Our target is a globin from an Alphaproteobacteria bacterium, with this sequence: MTIMSVQGENILESLELVSEAQGDLTEPVYAILFDAHPELEPLFALDTDGGVRGSMLQYALECIMDYIGDRTLVTNFVSSSRYVHHGYGVPEHDFDDFFVAIKQCCQATLGARWTDAMDAEWQAMLKDLSNMKGI

Our starting binder is a nanobody, numbered, like the target, straight along its chain: QVKLQESGGGLVQPGGSLRLSCASSVPVSSLRRMGWYRQAPGKQRELVAGIRLFGYAIYADSVKGRFTISRDDAKNTVFLQMNSLTTEDTAVYYCNAQRRRDGDIIDYWGQGTQVTVSS

Predicted structure:
């Protein structure tokens, strides 16, 4: 069996280790997001059970899996990002901040287990995703 | 301790389809990877497909486009949809799960289910 290199393995590993340590990432991700961008918190005032926040996180994770997955498809990263913003009413530039919050959550949770390879892969993905939203 | 129970194997004609299921005794969300390996007589066990926590899937080249792995966390079950089967797919199929322990990865195996593709 030829062992195939997994594209984005360091991103996958970081998310999996964080999930093993904390389980649901919704609360810690949104705590980081609201600390950095307190103006966003009122948009979720009616989300009393956290369902909207959970759904937006799930979609963001699906976007990440699409980014690191099948590189042979015409990239739909921009289209997926636009559909997420439309479906949840979040301004497009605020969604970039959401991916940053996910990275920061992983980094804070892992502490010494956060590697330079993880940091580099996350930074590269965030840069690509930011450029895909257009100017 | 992870117990895995396969189902869905059997006899099928070339070009046919089968769907394998693997139920886990622990939440599939607690596992690094679930997947399927297969072993034909006289051959080494080989990876067929694997799926990670957030749905990221890998496939052996010989099955890409014909097989689809999926997971249902609510049912603690992973599925392998096998389409366009050929006699080359005849093997015992084993469910596999991986769990992280202190930097190590521990493999668990099911008992296997026979898939036979024959006219």

Every structure and binding outcome you'll hear about is a prediction from modeled complexes, not a measurement.

Let's begin with R32S. In the binder's CDR1, R32 forms a salt bridge with the target's E9. Here's the takeaway for R32S: predicted binding deteriorates. The mutant has no reliable docked arrangement to inspect, but serine is short and uncharged, so losing that salt bridge is the likely cost. We keep the starting design as the current lead.

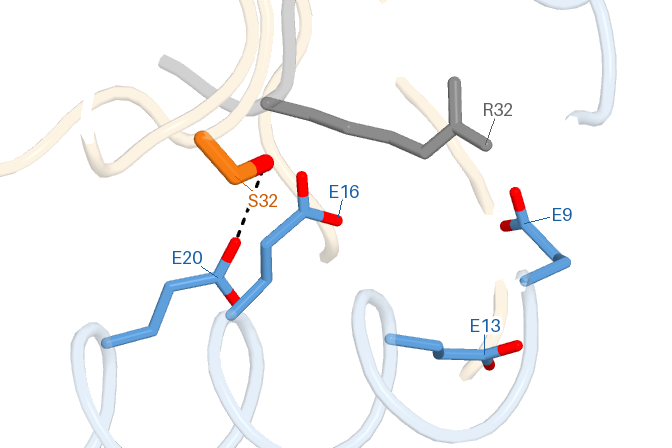
R32S near the target's E9, E13, E16 and E20, with the old side chain in gray, the new one in orange and target residues in blue. The close-ups each come from a single predicted structure, whose polar contacts are dashed; the discussion ignores those that don't recur across predictions.

Now to CDR2, with F54W and I58L together. The binder's F54 rests against the target's L15, E16, L61 and M65, while I58 only grazes target V6. With this pair, predicted binding weakens, and the complex becomes uncertain. Tryptophan may be too bulky for that mostly hydrophobic patch, though we can't separate its effect from the leucine's.

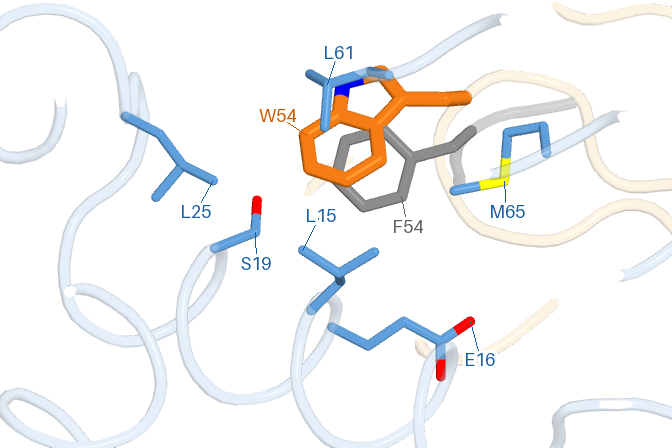
F54W beside the target's L15, E16, L61 and M65.

The next mutant combines Y56F and R100N. Y56, in CDR2, lies against the target's V6, L12, I68 and G69. R100, in CDR3, touches target L17 and makes salt bridges with E13, E16 and E20. Bottom line on this pair: poorer predicted binding, with no dependable placement on the target. Asparagine can't balance those glutamates, which is a plausible cause, but position 56 has changed too.

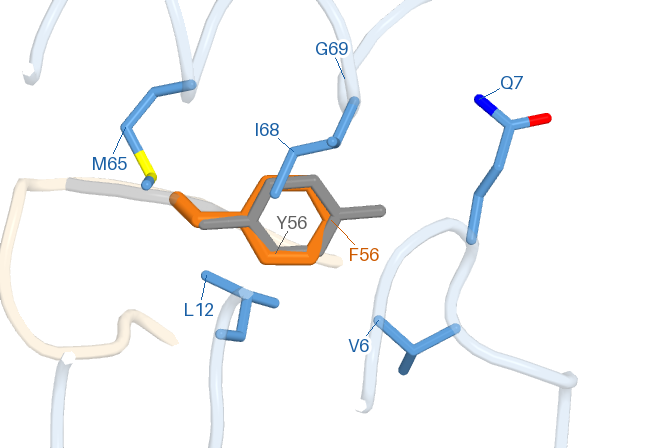
Y56F overlaid on the earlier design's pose, near the target's V6, L12, I68 and G69.

Suppose we pair R100N with Y56L instead, replacing the same glutamate-binding arginine and the same tyrosine beside the target's V6 and L12. With these substitutions, predicted binding comes out weaker than for the current lead. Again the docking is unresolved. Suspicion falls on the shared loss of charge at position 100, although neither mutant isolates it.

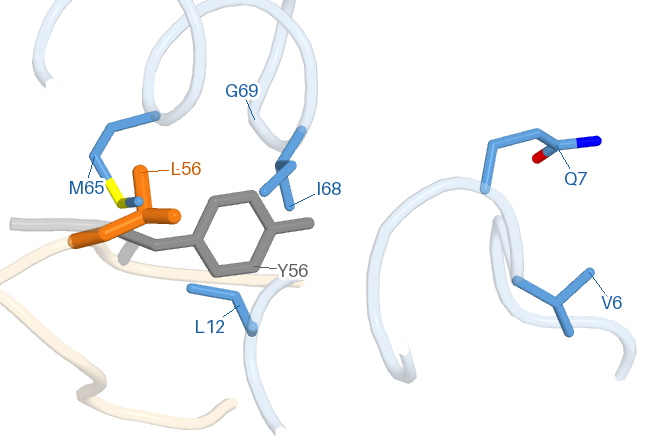
Y56L among the target's V6, L12, I68 and G69.

Then come Y56H and I58Y, changing the binder's tyrosine on that hydrophobic surface and the isoleucine that brushes target V6. This mutant is predicted to bind less tightly than the current lead. We get no trustworthy contacts from it. A large ring at 58 might crowd the target's N-terminal loop, or histidine might suit 56 poorly.

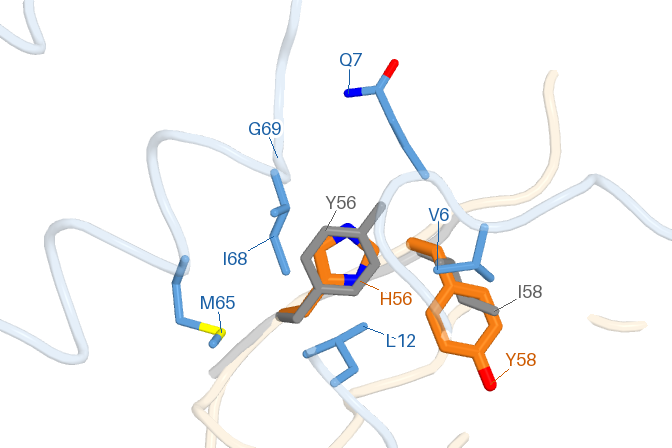
Y56H and I58Y overlaid on the earlier design's pose, with the target's V6, L12, I68 and G69.

What about Y56L alone, removing the ring that meets the target's V6, L12, I68 and G69? Here's the takeaway: predicted binding holds about steady. Leucine retains only the V6 contact, so the tyrosine's broader footprint seems to contribute little overall. This also points to R100N as the trouble in the earlier Y56L pair. The current lead stays, tyrosine included.

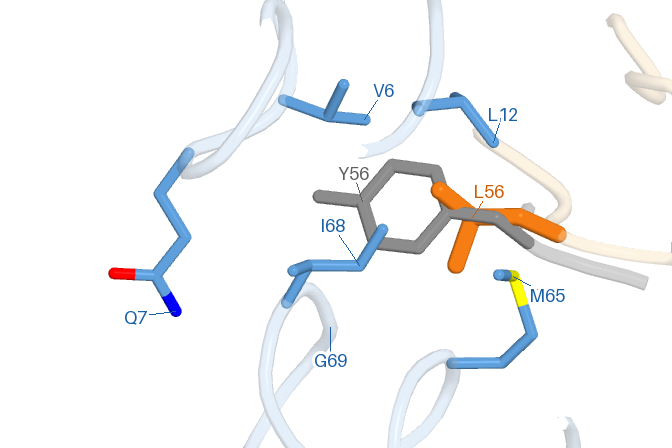
Y56L near the target's V6, L12, I68 and G69.

Next is R52N. This CDR2 arginine leans against the target's E16 and forms salt bridges with both E9 and E16. With R52N, predicted binding weakens, and the binder finds no convincing position. Asparagine has neither the reach nor the charge to link those glutamates, which probably explains the loss.

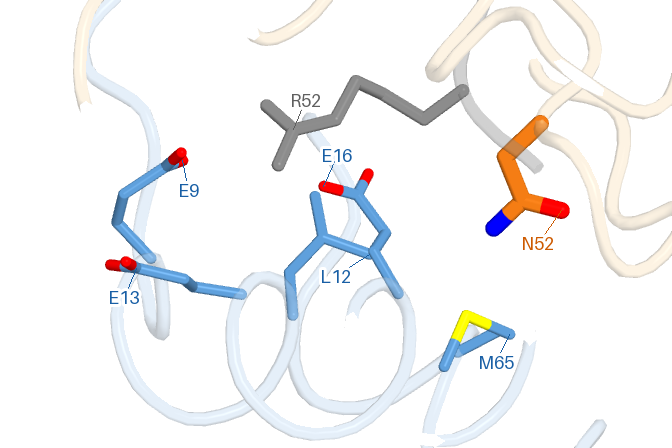
R52N facing the target's E9, L12, E13 and E16.

Now take Y56F by itself, which removes just the hydroxyl from the tyrosine lying against target V6, L12, I68 and G69. Bottom line on Y56F: poorer predicted binding, without a well-defined complex. The contacts don't explain this. Leucine also lacks a hydroxyl and is tolerated, so we can't conclude that the hydroxyl is essential.

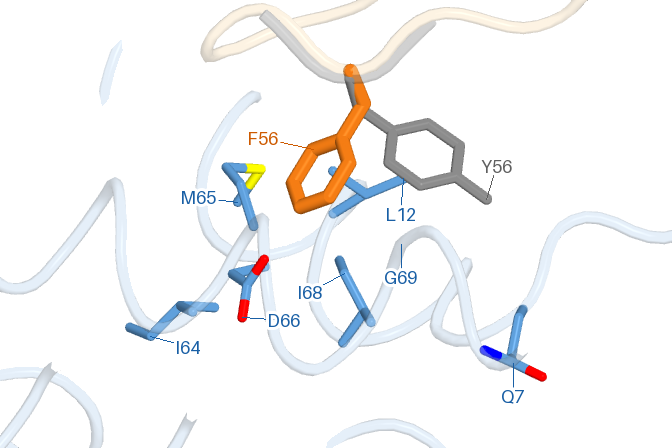
Y56F superimposed on the earlier design's pose, near the target's L12, M65, I68 and G69.

Let's combine R32K with Y56F, changing the binder's partner for target E9 along with that same tyrosine. With both, predicted binding comes out weaker than for the current lead, and the docking remains uncertain. Lysine preserves the positive charge, but since Y56F is unfavorable alone, we learn little about whether it can stand in for arginine.

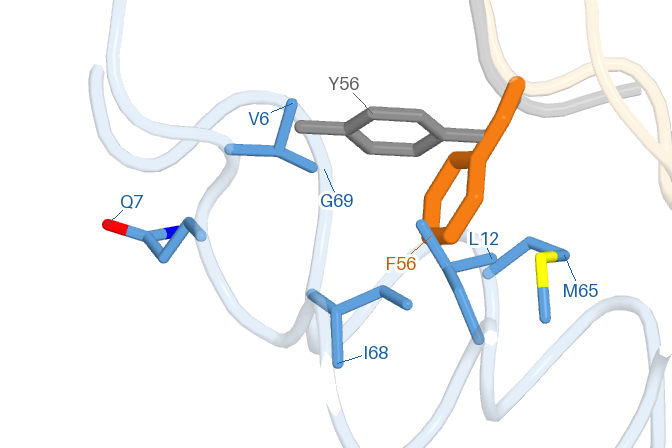
Y56F laid onto the earlier design's pose, beside the target's V6, L12, I68 and G69.

Our next pair is R33G and L53K. R33, in CDR1, has no consistent contact with the target, and L53, in CDR2, sits against target E16. This mutant is predicted to bind far more tightly than the current lead, so we carry both substitutions forward.

G33 still makes no lasting contact, while K53 lies along the target's E16 and S19. Elsewhere, binder Y56 adds contact with M65 and a hydrogen bond to the backbone of I68, and binder R100 settles against E16. Lysine plausibly suits this acidic surface better than leucine, and glycine may free up room or let CDR1 adjust. Either substitution, or both, could be responsible.

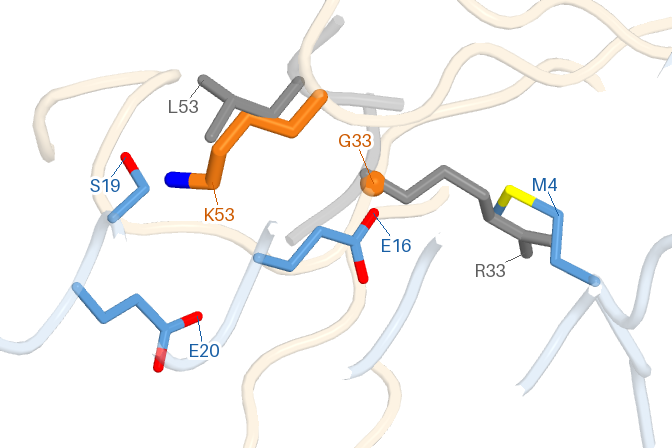
L53K and R33G, with the target's M4, E16, S19 and E20.

From this design we try I51W and R100L. I51, in CDR2, just brushes target M4. R100 now rests against the target's E16 and L17, with salt bridges to E16 and E20. Here's the takeaway for this pair: predicted binding deteriorates sharply, leaving no reliable complex. Leucine puts a hydrocarbon where the glutamates had a positive partner, and tryptophan may be hard to accommodate at 51. Both could contribute.

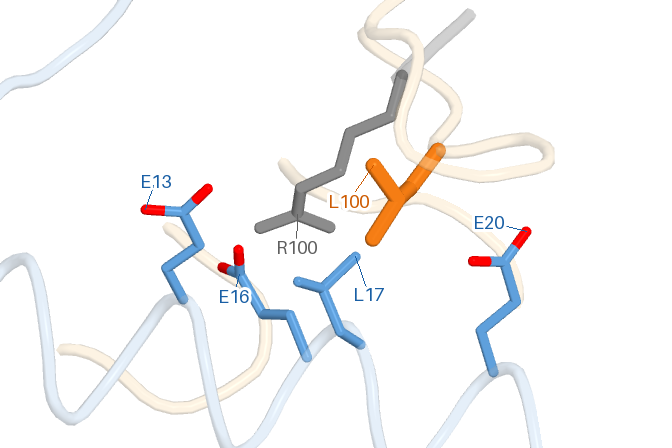
R100L beside the target's E13, E16, L17 and E20.

Next, G35F and I58L. G35, in CDR1, lies at the very edge of contact with target M4, and I58 now sits against M4 and V6. With these substitutions, predicted binding weakens.

F35 finds no stable partner, and L58 keeps M4 but loses V6. Binder R32 gains a salt bridge to E13, F54 reaches S19, and R100 shifts its close contact from E16 to E20, while Y56 loses its hydrogen bond to the target's I68. My reading is that added bulk or altered branching nudges the interface into a less favorable fit.

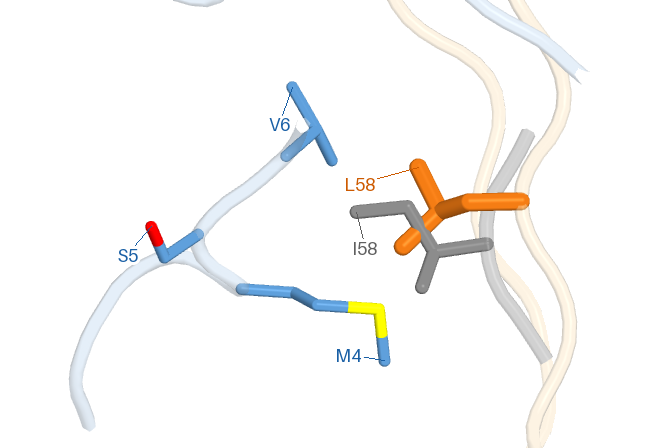
I58L next to the target's M4, S5 and V6.

We return to position 56 with Y56N. The tyrosine currently touches the target's V6, L12, M65, I68 and G69, and hydrogen-bonds to the I68 backbone. Bottom line on Y56N: improved predicted binding, and this mutant becomes the current lead.

Asparagine touches only L12, but look at what happens elsewhere. The binder's framework residues R45 and L47 pick up the target's M1 and T2, respectively, and binder F54 trades L61 for S19. A smaller side chain may let the nanobody settle closer to the target's N-terminus. That would fit with leucine being tolerated and phenylalanine not, and it shows that a residue with many contacts can still be worth replacing.

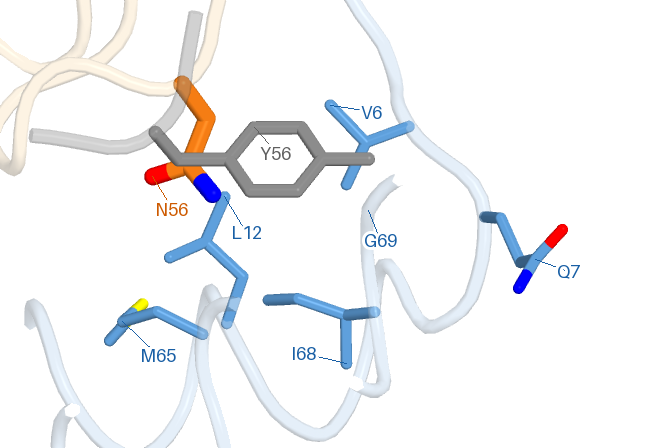
Y56N with the target's V6, L12, M65, I68 and G69.

Now consider R52W. At this point R52 touches the target's M4 and L12, hydrogen-bonds to the M4 backbone, and forms salt bridges with E9 and E16. With R52W, predicted binding comes out far weaker than for the current lead.

Tryptophan makes plenty of contact, with target M4, S5, V6, L12 and M65, but the salt bridges and hydrogen bond are gone. Binder R32 also loses its hydrogen bond to M4 and comes against L12, while framework Y37 slides from the target's M1 and T2 to I3 and M4. Extra nonpolar contact apparently can't replace the arginine's polar network, which agrees with R52N.

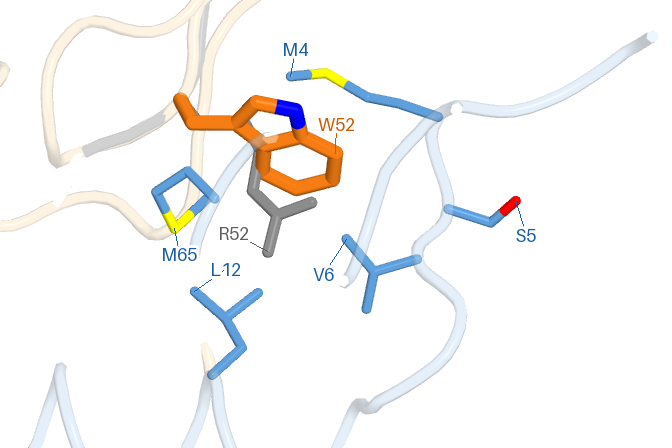
R52W against the target's M4, S5, V6, L12 and M65, with the old binder overlaid on the new pose.

Here are F54L and D107Q together. F54 lies against the target's L15, E16, S19 and M65, while D107, in CDR3, has no regular partner. This mutant is predicted to bind more tightly than the current lead, and we keep both substitutions.

L54 retains L15, E16 and M65, and Q107 lightly brushes the target's M1 and I3. Binder Y37 gains contact with T2, K53 with E20, and Q98 with I3, while L47 loses T2 and R100 eases away from E16. Leucine may fit the patch more comfortably than a ring, and glutamine removes a negative charge from a binder facing an acidic target. We can't divide the credit between them.

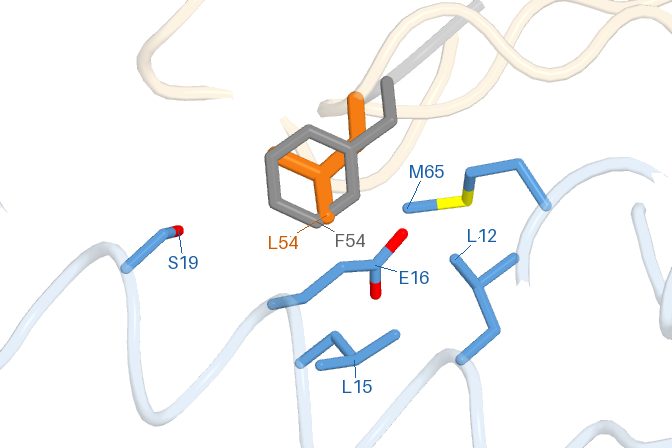
F54L beside the target's L15, E16, S19 and M65.

Next we take M34Y, in CDR1, with I51W, in CDR2. Both original residues only skim target M4. Here's the takeaway: predicted binding deteriorates badly, and no credible docking emerges. These positions commonly point into a nanobody's core, so large rings could distort the loops they support, though this mutant can't tell us which one matters.

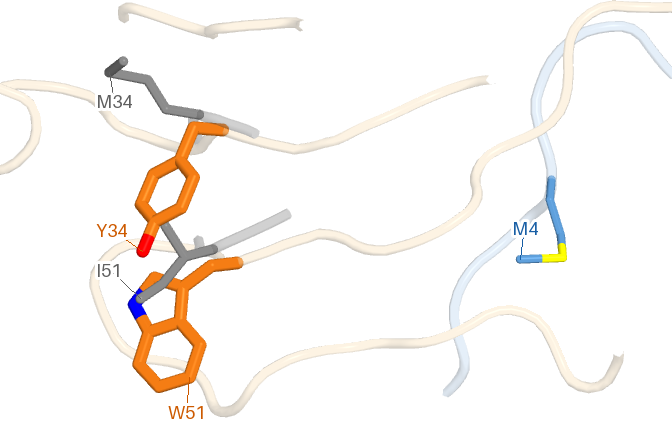
M34Y and I51W near the target's M4.

Then we have R32A with I58L. R32 pairs with target E9 and hydrogen-bonds to the M4 backbone, while I58 lies along M4, S5 and V6. With this pair, predicted binding weakens greatly, and the complex is poorly defined. Alanine can make neither of the arginine side chain's polar interactions, echoing R32S, but the leucine may share the blame.

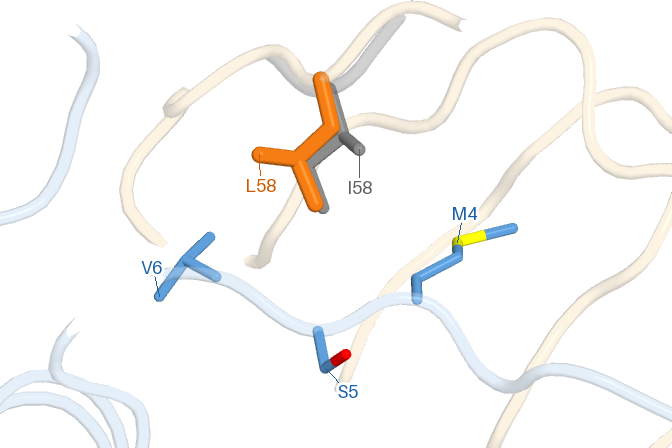
I58L overlaid on the earlier design's pose, alongside the target's M4, S5 and V6.

Now R52K and N96H. R52 links the target's E9, E16 and M4 backbone while touching L12, and N96, in CDR3, rests against M4. Bottom line on this pair: much poorer predicted binding, with no dependable structure. Lysine keeps the charge but may not reproduce arginine's spread of hydrogen bonds, and histidine could crowd M4. The two effects remain entangled.

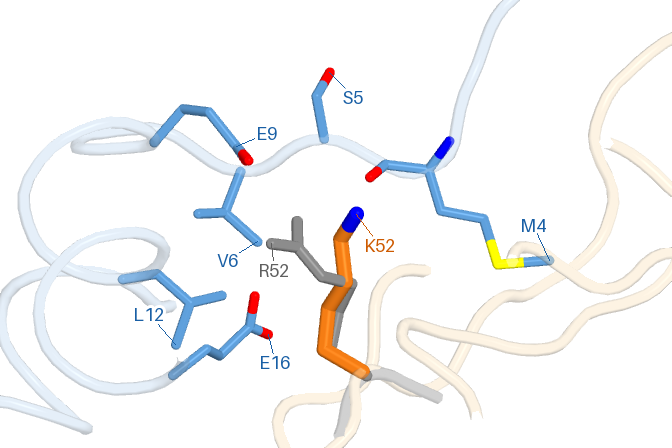
R52K laid onto the earlier design's pose, near the target's M4, E9, L12 and E16.

That leaves our best design, carrying R33G, L53K, F54L, Y56N and D107Q. Its interface is modeled with confidence, and it is predicted to bind far better than the starting nanobody. Here is its sequence: QVKLQESGGGLVQPGGSLRLSCASSVPVSSLRGMGWYRQAPGKQRELVAGIRKLGNAIYADSVKGRFTISRDDAKNTVFLQMNSLTTEDTAVYYCNAQRRRDGDIIQYWGQGTQVTVSS

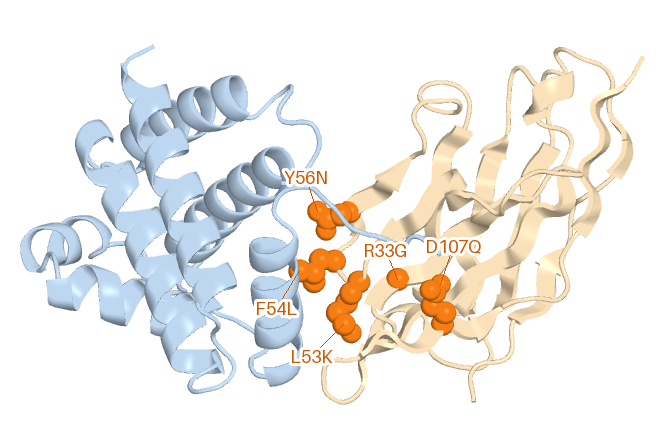
The whole final complex, with the target in pale blue, the binder in pale orange and side chains that differ from the start as orange spheres.

So what does this target want? The predictions favor long, positively charged side chains facing its helical glutamates. Binder R32 pairs with E9, R52 with E9 and E16, K53 with E20, and R100 with E13, E16 and E20. The evidence is most direct for R32 and R52, where single substitutions lower predicted binding.

Beside those charges, the predictions favor modest side chains: leucine at binder position 54, against the target's L15 and M65, and asparagine at 56, against L12. They also favor a close fit around the target's N-terminal loop. Binder R32, R52 and Q98 hydrogen-bond to the M4 backbone, and Y37 to that of T2. R45 and W109 meet M1, I105 meets I3, N96 meets M4, and I58 runs along M4 to V6.

What should you avoid? The predictions argue against removing the arginines at 32, 52 and 100, and against phenylalanine at 56. On the weaker evidence of paired substitutions, they also discourage replacing I58 or putting bulky rings at 34, 35, 51 and 54.